A loop leucine is the most distinctive residue of this site on a DUF3293 domain-containing protein from a Planctomycetota bacterium: the starting design, an 81-residue minibinder, both packs around its side chain and hydrogen-bonds to its backbone. All structures here are predicted, and every effect on binding is calculated from them rather than measured.

Target sequence: MDFHDSSGAAERELLKKAFCATRYEAFGLGYELSLRVDQPHPELDALLLKTSRTDWAFLTAWNPRSIPTDAQQNSKANKELETKLGELRDEEGRPLLILPGRGVGPDPNWPPEESFLVLGISNAQAATLCEHFNQWARLAGTRGASADLVWSRPPDQQPH

Starting binder sequence: MVEVIETANEYVYLLPTEDGEAYDVYYPDPRDPAELREIAEALAEYQRRHPEAFREFVRENQRATREERRELLREVRRALR

This is the structural model for those sequences.
């Protein structure tokens, strides 16, 4: 017996604070983006408009359940995530735009988590991937709105 | 003007249309900045000179795997000879 349900509610509140204090960054040719929960993102909105995409998500397979995981396992998981993202298409049949990124949390001793800023991905597609890779939450949104923190369903509520 | 966006594993070339949209064309792993520019210029010229063939090329490019996209660039170069 490792923990009690009431401690799970306190743990979720700590995770929320950490996620809200995280910088979600993506840098590359044609973009330089920094995102935060509940903040507007005019540079991302411009990129979404330019690419005729509306929905987006910031995803990682690093550190499932926010448990520190060794570099080789994290790298392998992210390669699997990238492969799955490359197999998806948007509603118009176009490939998703998979931009390299990282999540930089408030704890300086926690390594930045390699991630992907994915343009054109639907909420359902992103939710399925987050559940598959055992992630508590993702940053996501739609062009013109502030970034949202979106929680994954608990494992006992996920479809089979 | 052709804009280029770097993704995790390839480059996306945005070629404007008359209606304010753009075609997305994907090409993996240009060898250097000169090739990146050469690809962008070739795509723009292909769109200008052969617009019907270019639209079909865009559909093929978007359906293709990354490996197949390298082969499709040869089609562009042949069309411009």
């Amino acid at each position: 017996m490792d923990f009690h349900d009431s401690s799970g509610a306190a743990e979720r509140e700590l995770l929320k604070k950490a996620f809200c204090a995280t910088r979600y960054e993506a840098f590359g040719l044609g973009y330089e983006l920094s995102l935060r929960v509940d903040q507007p993102h005019p540079e991302l909105d411009a990129l979404l408009l330019k690419t005729s995409r509306t929905d987006w998500a910031f995803l990682t397979a690093w550190n499932p359940r926010s448990i520190p995981t060794d570099a080789q396992q994290n790298s392998k998981a992210n390669k699997e995530l990238e492969t799955k993202l490359g197999e998806l298409r948007d509603e118009e049949g176009r490939p998703l735009l998979i931009l390299p990124g990282r999540g930089v949390g408030p704890d300086p001793n926690w390594p930045p988590e390699e991630s992907f800023l994915v343009l054109g991905i639907s909420n359902a597609q992103a939710a399925t991937l987050c559940e598959h890779f055992n992630q508590w939450a993702r940053l996501a949104g739609t062009r013109g709105a502030s970034a949202d923190l979106v929680w994954s369903r608990p494992p006992d509520q996920q479809p089979h | 003007m052709v804009e280029v966006i770097e993704t995790a594993n390839e480059y996306v070339y945005l070629l404007p249309t008359e209606d304010g949209e753009a075609y997305d064309v994907y090409y993996p792993d240009p060898r250097d900045p000169a090739e990146l520019r050469e690809i962008a210029e070739a795509l723009a010229e292909y769109q200008r000179r052969h617009p019907e063939a270019f639209r079909e090329f865009v559909r093929e490019n978007q359906r293709a795997t990354r490996e197949e996209r390298r082969e499709l660039l040869r089609e562009v170069r042949r069309a411009l000879r």

That leucine, target L29, meets binder V4, E6 and Y11. Nearby, target Y31, L47, L97, I98, L99 and F116 form a hydrophobic surface, with basic target residues K50, R53 and R94 at its edge. Each mutant is made from, and compared with, the best design so far, called the parent. Mutations are always in the binder.

In E6Y+E21I+D24A, the replaced E6 hydrogen-bonds with target L29 and Y31, E21 grazes target S52, and D24 forms salt bridges with target R53 and R94. The modelled interaction gets much weaker, and the binder has no reliable placement. Losing the carboxylates at positions 6 and 24 is a plausible cause, although their effects cannot be separated.

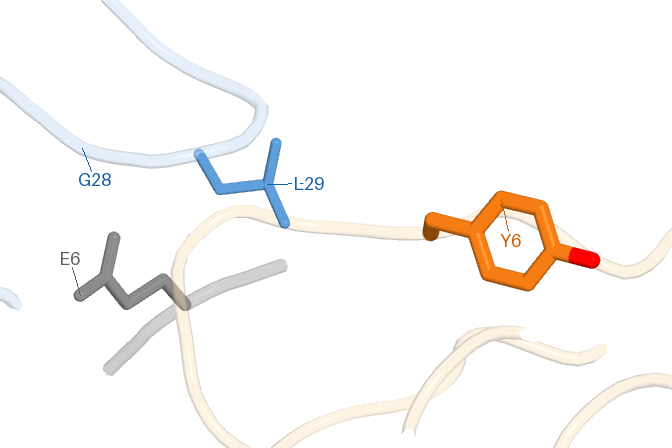
E6Y overlaid on the parent's pose near target G28 and L29, with the old side chain gray, the new one orange and target residues blue. In every panel, a dashed line is a polar contact in that particular model; only those that persist from model to model count as bonds in the text.

L14Y+D24E+A64W alters a leucine lying against target K50, the aspartate paired with target R53 and R94, and an alanine just within reach of target R89. The calculation disfavors this mutant and yields no dependable pose. The new aromatic rings may be too bulky for their surroundings.

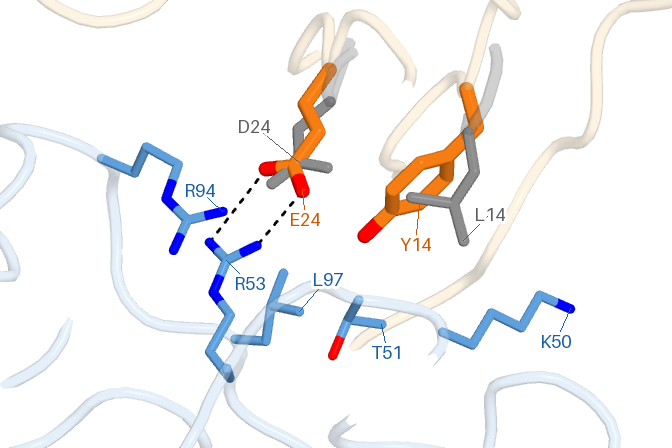
D24E and L14Y with target K50, T51, R53, R94 and L97.

N9S+P30V+P33D changes binder loops, where N9 brushes target E82 and neither proline makes lasting contact with the target. The modelled interaction is essentially unchanged. S9 keeps the marginal contact, while V30 and D33 stay off the interface, and the parent is retained.

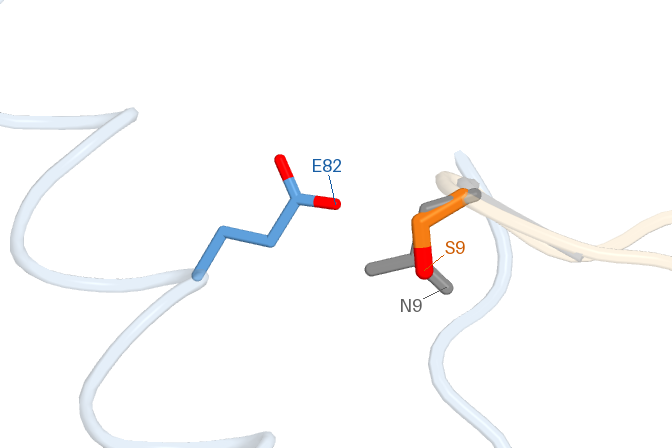
N9S beside target E82.

E3T+E6I+D24E replaces acidic residues: E3 pairs with target K50, E6 hydrogen-bonds with target L29 and Y31, and D24 bridges to target R53 and R94. Here the modelled interaction gets weaker. T3 hardly reaches target K50, I6 rests on target L29 without the hydrogen bonds, and E24 pairs only with target R53. Binder I5 also loses target L47. Nonpolar packing seems a poor substitute for the polar contacts of the first strand, though no single mutation is isolated.

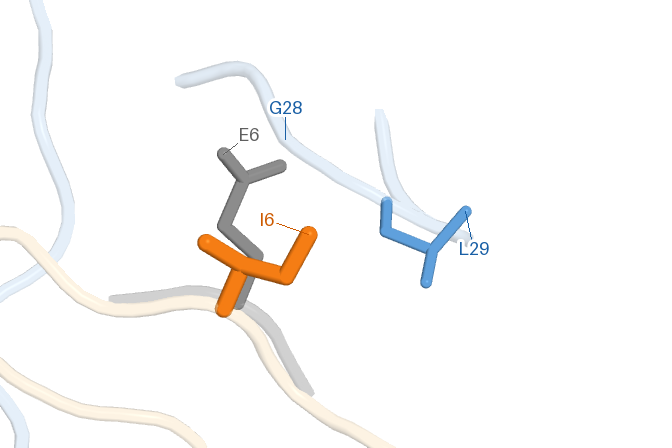
E6I beside target G28 and L29.

E3R+R63Y+R66Q reverses the charge paired with target K50 and removes R63, which skims target R89, and R66, which has no stable partner. This combination is strongly disfavored by the calculation, leaving the binding geometry uncertain. Repulsion between R3 and the target lysine is a likely contributor.

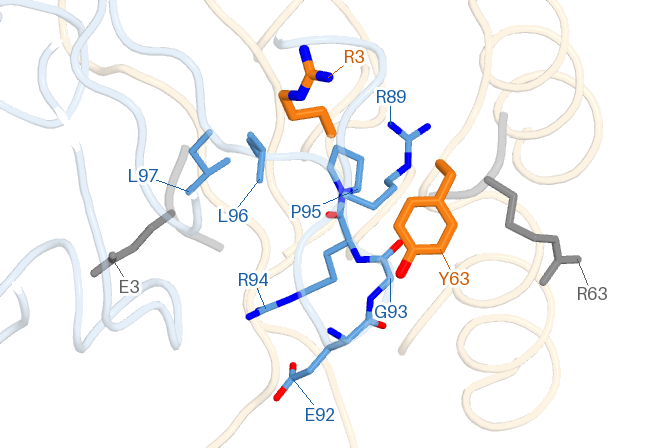
R63Y and E3R overlaid on the parent's pose, with target R89 and E92 through L97.

L36A shortens a side chain in the binder's first helix that only lightly contacts target L29. The modelled interaction becomes far weaker, with no trustworthy pose. So slight a contact does not explain so large an effect. Bulk at this position may help support the helix against the binder strands that face the target.

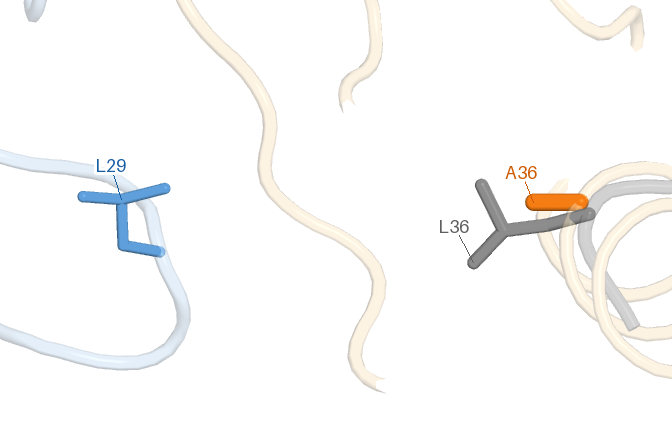
L36A beside target L29.

A8M+V12F enlarges A8, which packs against target I98 and F116 and shares a backbone hydrogen bond with the former, and V12, which rests on target L97. The calculation heavily disfavors the pair and cannot place the binder with confidence. Backbone pairing requires a close approach, which either larger side chain could obstruct.

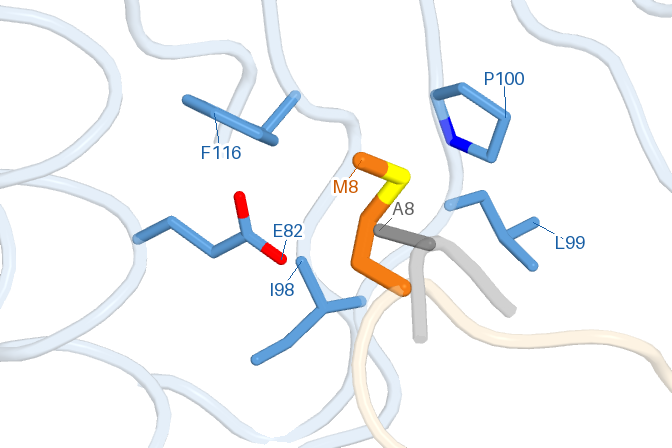
A8M with target E82, I98, L99, P100 and F116.

P33D on its own replaces a loop proline with no persistent target contact. The result is a much weaker modelled interaction and an unresolved pose. Interface contacts offer no explanation. Proline may restrain the loop, but the same mutation is tolerated alongside N9S+P30V, so any such role depends on the surrounding sequence.

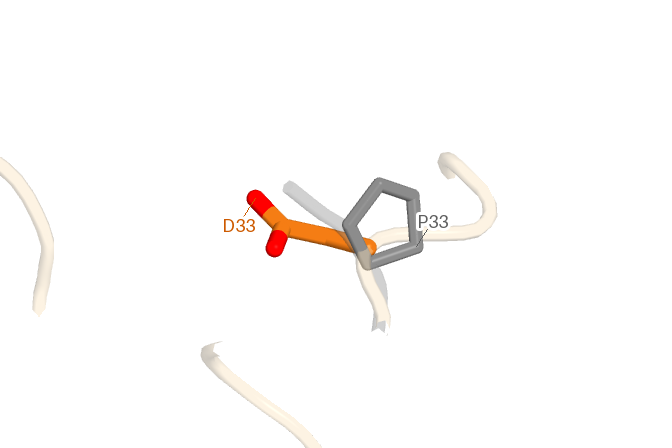
P33D overlaid on the parent's pose, with no target residue near enough to draw.

N9S+L36Y changes residues at the fringe of the interface, N9 near target E82 and L36 near target L29. The modelled interaction gets stronger, and this mutant becomes the parent. Y36 now packs against target L29, binder Y26 gains contact with target L97, and S9 still only grazes target E82. Fuller coverage of the target leucine by an aromatic ring is the likeliest reason and agrees with the L36A result, although a contribution from S9 cannot be excluded.

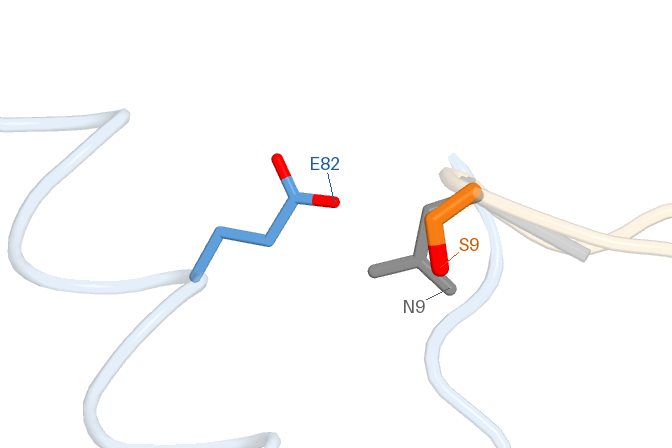
N9S and the neighboring target E82.

E3K+Y11V+Y36F reverses the charge that pairs with target K50 and alters the tyrosines lying against target L29. The mutant is sharply disfavored by the calculation, and no credible pose emerges. K3 probably repels the target lysine, and V11 would cover less of the leucine. The effect of removing the Y36 hydroxyl cannot be read separately.

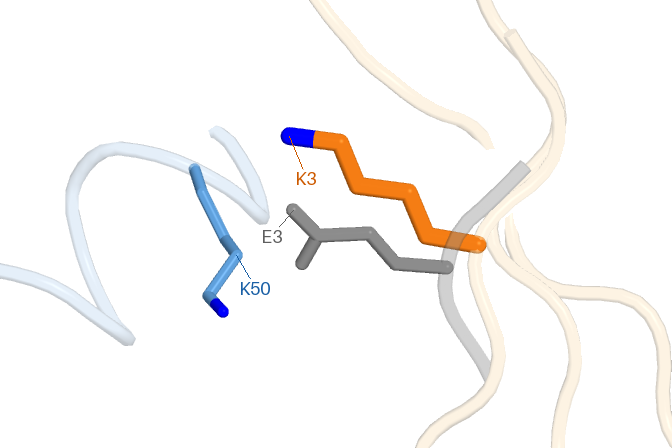
E3K overlaid on the parent's pose beside target K50.

In A22I+D24S, the original alanine sits loosely by target K50 and S52, and the aspartate forms a salt bridge with target R53. The modelled interaction weakens greatly, and the binder's position is left in doubt. Serine cannot supply the lost charge, and a branched isoleucine may crowd the adjacent target surface.

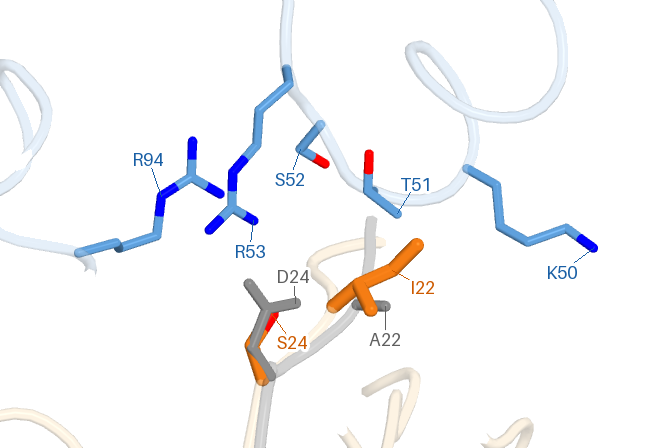
D24S and A22I with target K50, T51, S52, R53 and R94.

E21R reverses the charge of a third-strand residue that scarcely reaches target S52. The calculation shows no clear preference, so the parent stays. R21 hydrogen-bonds to target S52 and forms a salt bridge with target E92, while binder E6 gains packing against target G28. The new arginine also lies near target R94, and that repulsion may offset the gains.

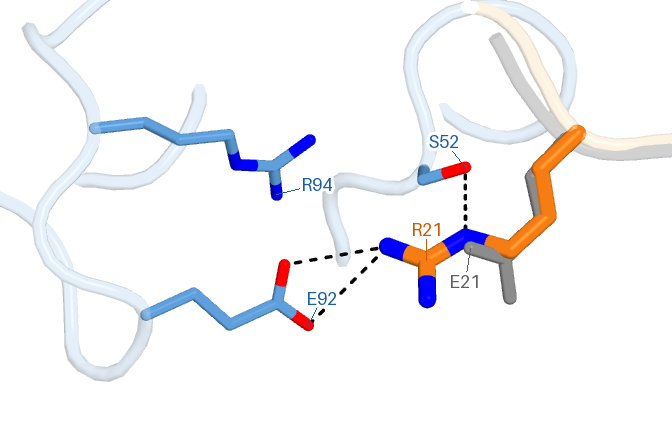
E21R with target S52, E92 and R94.

E21R+P33D combines that reversal near target S52 with replacement of the proline outside the interface. A far weaker modelled interaction follows, without a reliable pose. Because E21R alone is neutral, the loss points to P33D in this background, perhaps acting through the binder's own conformation.

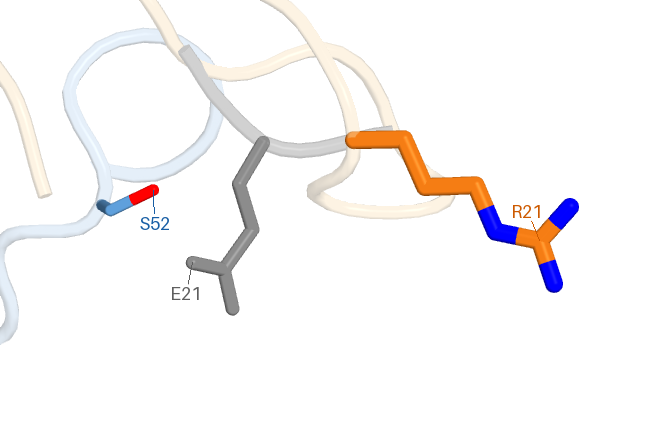
E21R overlaid on the parent's pose beside target S52.

E21R+D24E+P33D again changes the glutamate near target S52 and the noncontacting proline, and also lengthens the acid paired with target R53. This mutant is favored by the calculation, and all three mutations pass into the new parent. R21 packs against target S52 and pairs with target E92, still close to target R94, while E24 keeps the bridge to target R53. D33 stays off the interface. Binder V12 and Y26 lose contact with target L97, and binder L14 with target T51.

Only D24E separates this mutant from the preceding one, so it accounts for the difference between them. The longer side chain may position its charge better among the arginines of both chains once R21 is present. This need not be a general benefit, since D24E also appears in disfavored mutants that lack R21.

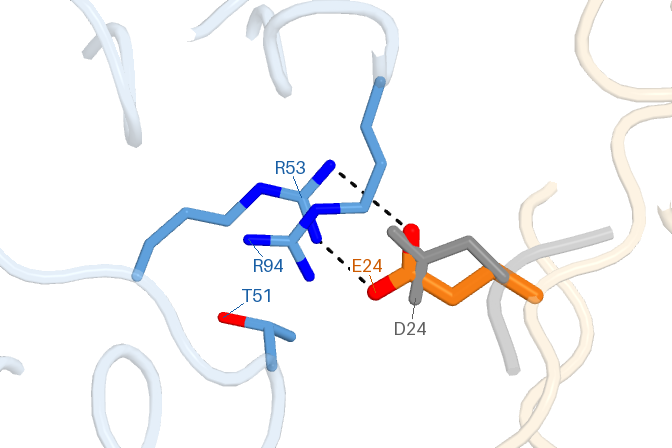
D24E with target T51, R53 and R94.

I5V+R21F trims an isoleucine packed against target Y31 and L47 and replaces the arginine that engages target S52 and E92. The modelled interaction gets much weaker, and the complex has no well-defined arrangement. Valine may underfill the hydrophobic contact, while phenylalanine cannot form the salt bridge. Either could be responsible.

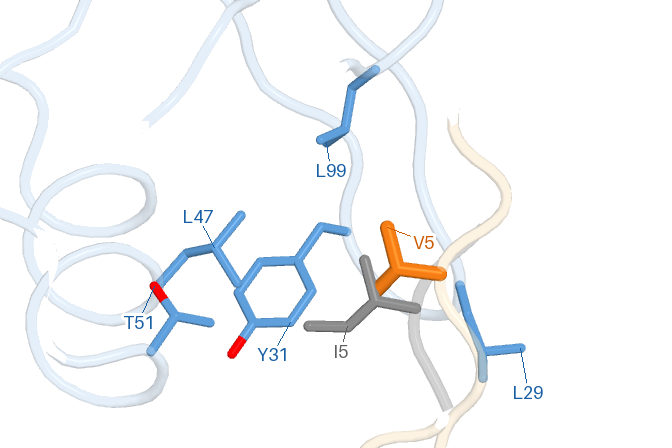
I5V with target L29, Y31, L47, T51 and L99.

P28R replaces a loop proline just beyond the binder's third strand that makes no consistent contact with the target. With this mutation the modelled interaction gets stronger, and R28 is carried forward. The arginine has no steady target partner either, but binder Q62 gains a hydrogen bond to the backbone of target G93. The benefit is presumably indirect, possibly a small adjustment in how the binder sits.

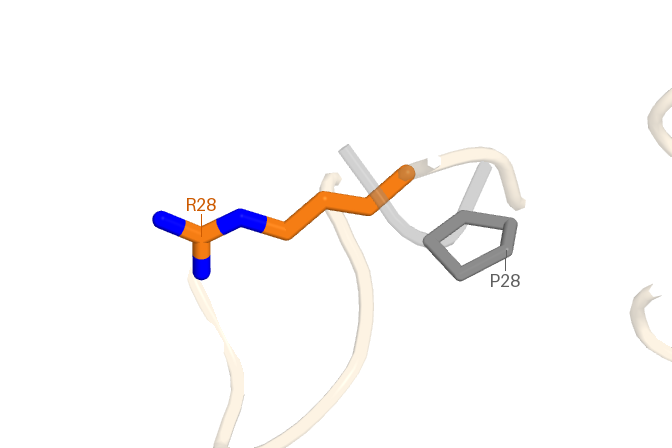
P28R, with no target residue near enough to draw.

E3V+E24D+Y26R changes the glutamate paired with target K50, the glutamate bridging target R53 and R94, and the tyrosine resting on target P95. The calculation strongly disfavors the mutant and finds no convincing pose. Removing one acid, shortening another and adding an arginine probably leaves the binder poorly matched to this basic edge.

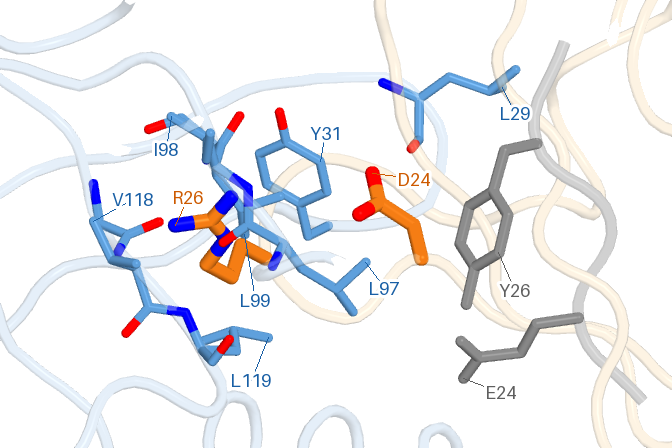
Y26R and E24D overlaid on the parent's pose, with target residues including L29, Y31, L97, I98 and L99.

The best design is therefore N9S+E21R+D24E+P28R+P33D+L36Y. Its interface is predicted with confidence, and its modelled interaction is much stronger than that of the starting binder.

Final binder sequence: MVEVIETASEYVYLLPTEDGRAYEVYYRDPRDDAEYREIAEALAEYQRRHPEAFREFVRENQRATREERRELLREVRRALR

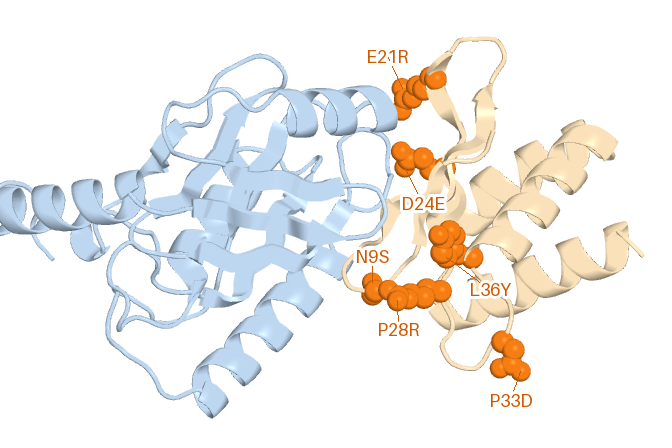
The final complex, with the target pale blue, the binder pale orange and side chains that differ from the start as orange spheres.

The predictions favor a binder that surrounds target L29 with nonpolar and aromatic side chains, here V4, Y11 and Y36, while E6 hydrogen-bonds to the leucine's backbone. Across the adjoining hydrophobic surface, they favor keeping I5 against target Y31 and L47, T7 against target L99, and a small residue at position 8, where the backbone pairs with target I98. At the basic edge they favor acids, with E3 facing target K50 and a carboxylate at position 24 facing target R53 and R94, beside Y26 on target P95. Glutamate is preferred at position 24 in the presence of D33 and of R21, which reaches target S52 and E92. Arginine at position 28 is also favored, despite having no steady target contact.

The calculations argue against shrinking position 36 to alanine. On the less direct evidence of combined mutations, they also disfavor a positive charge at position 3 or 26, loss of the acids at 3, 6 and 24, added bulk at 8 and 12, and smaller side chains at 5 and 11. Loop mutations outside the interface are best assessed in each new background, since P33D is tolerated in some sequences and strongly disfavored in others.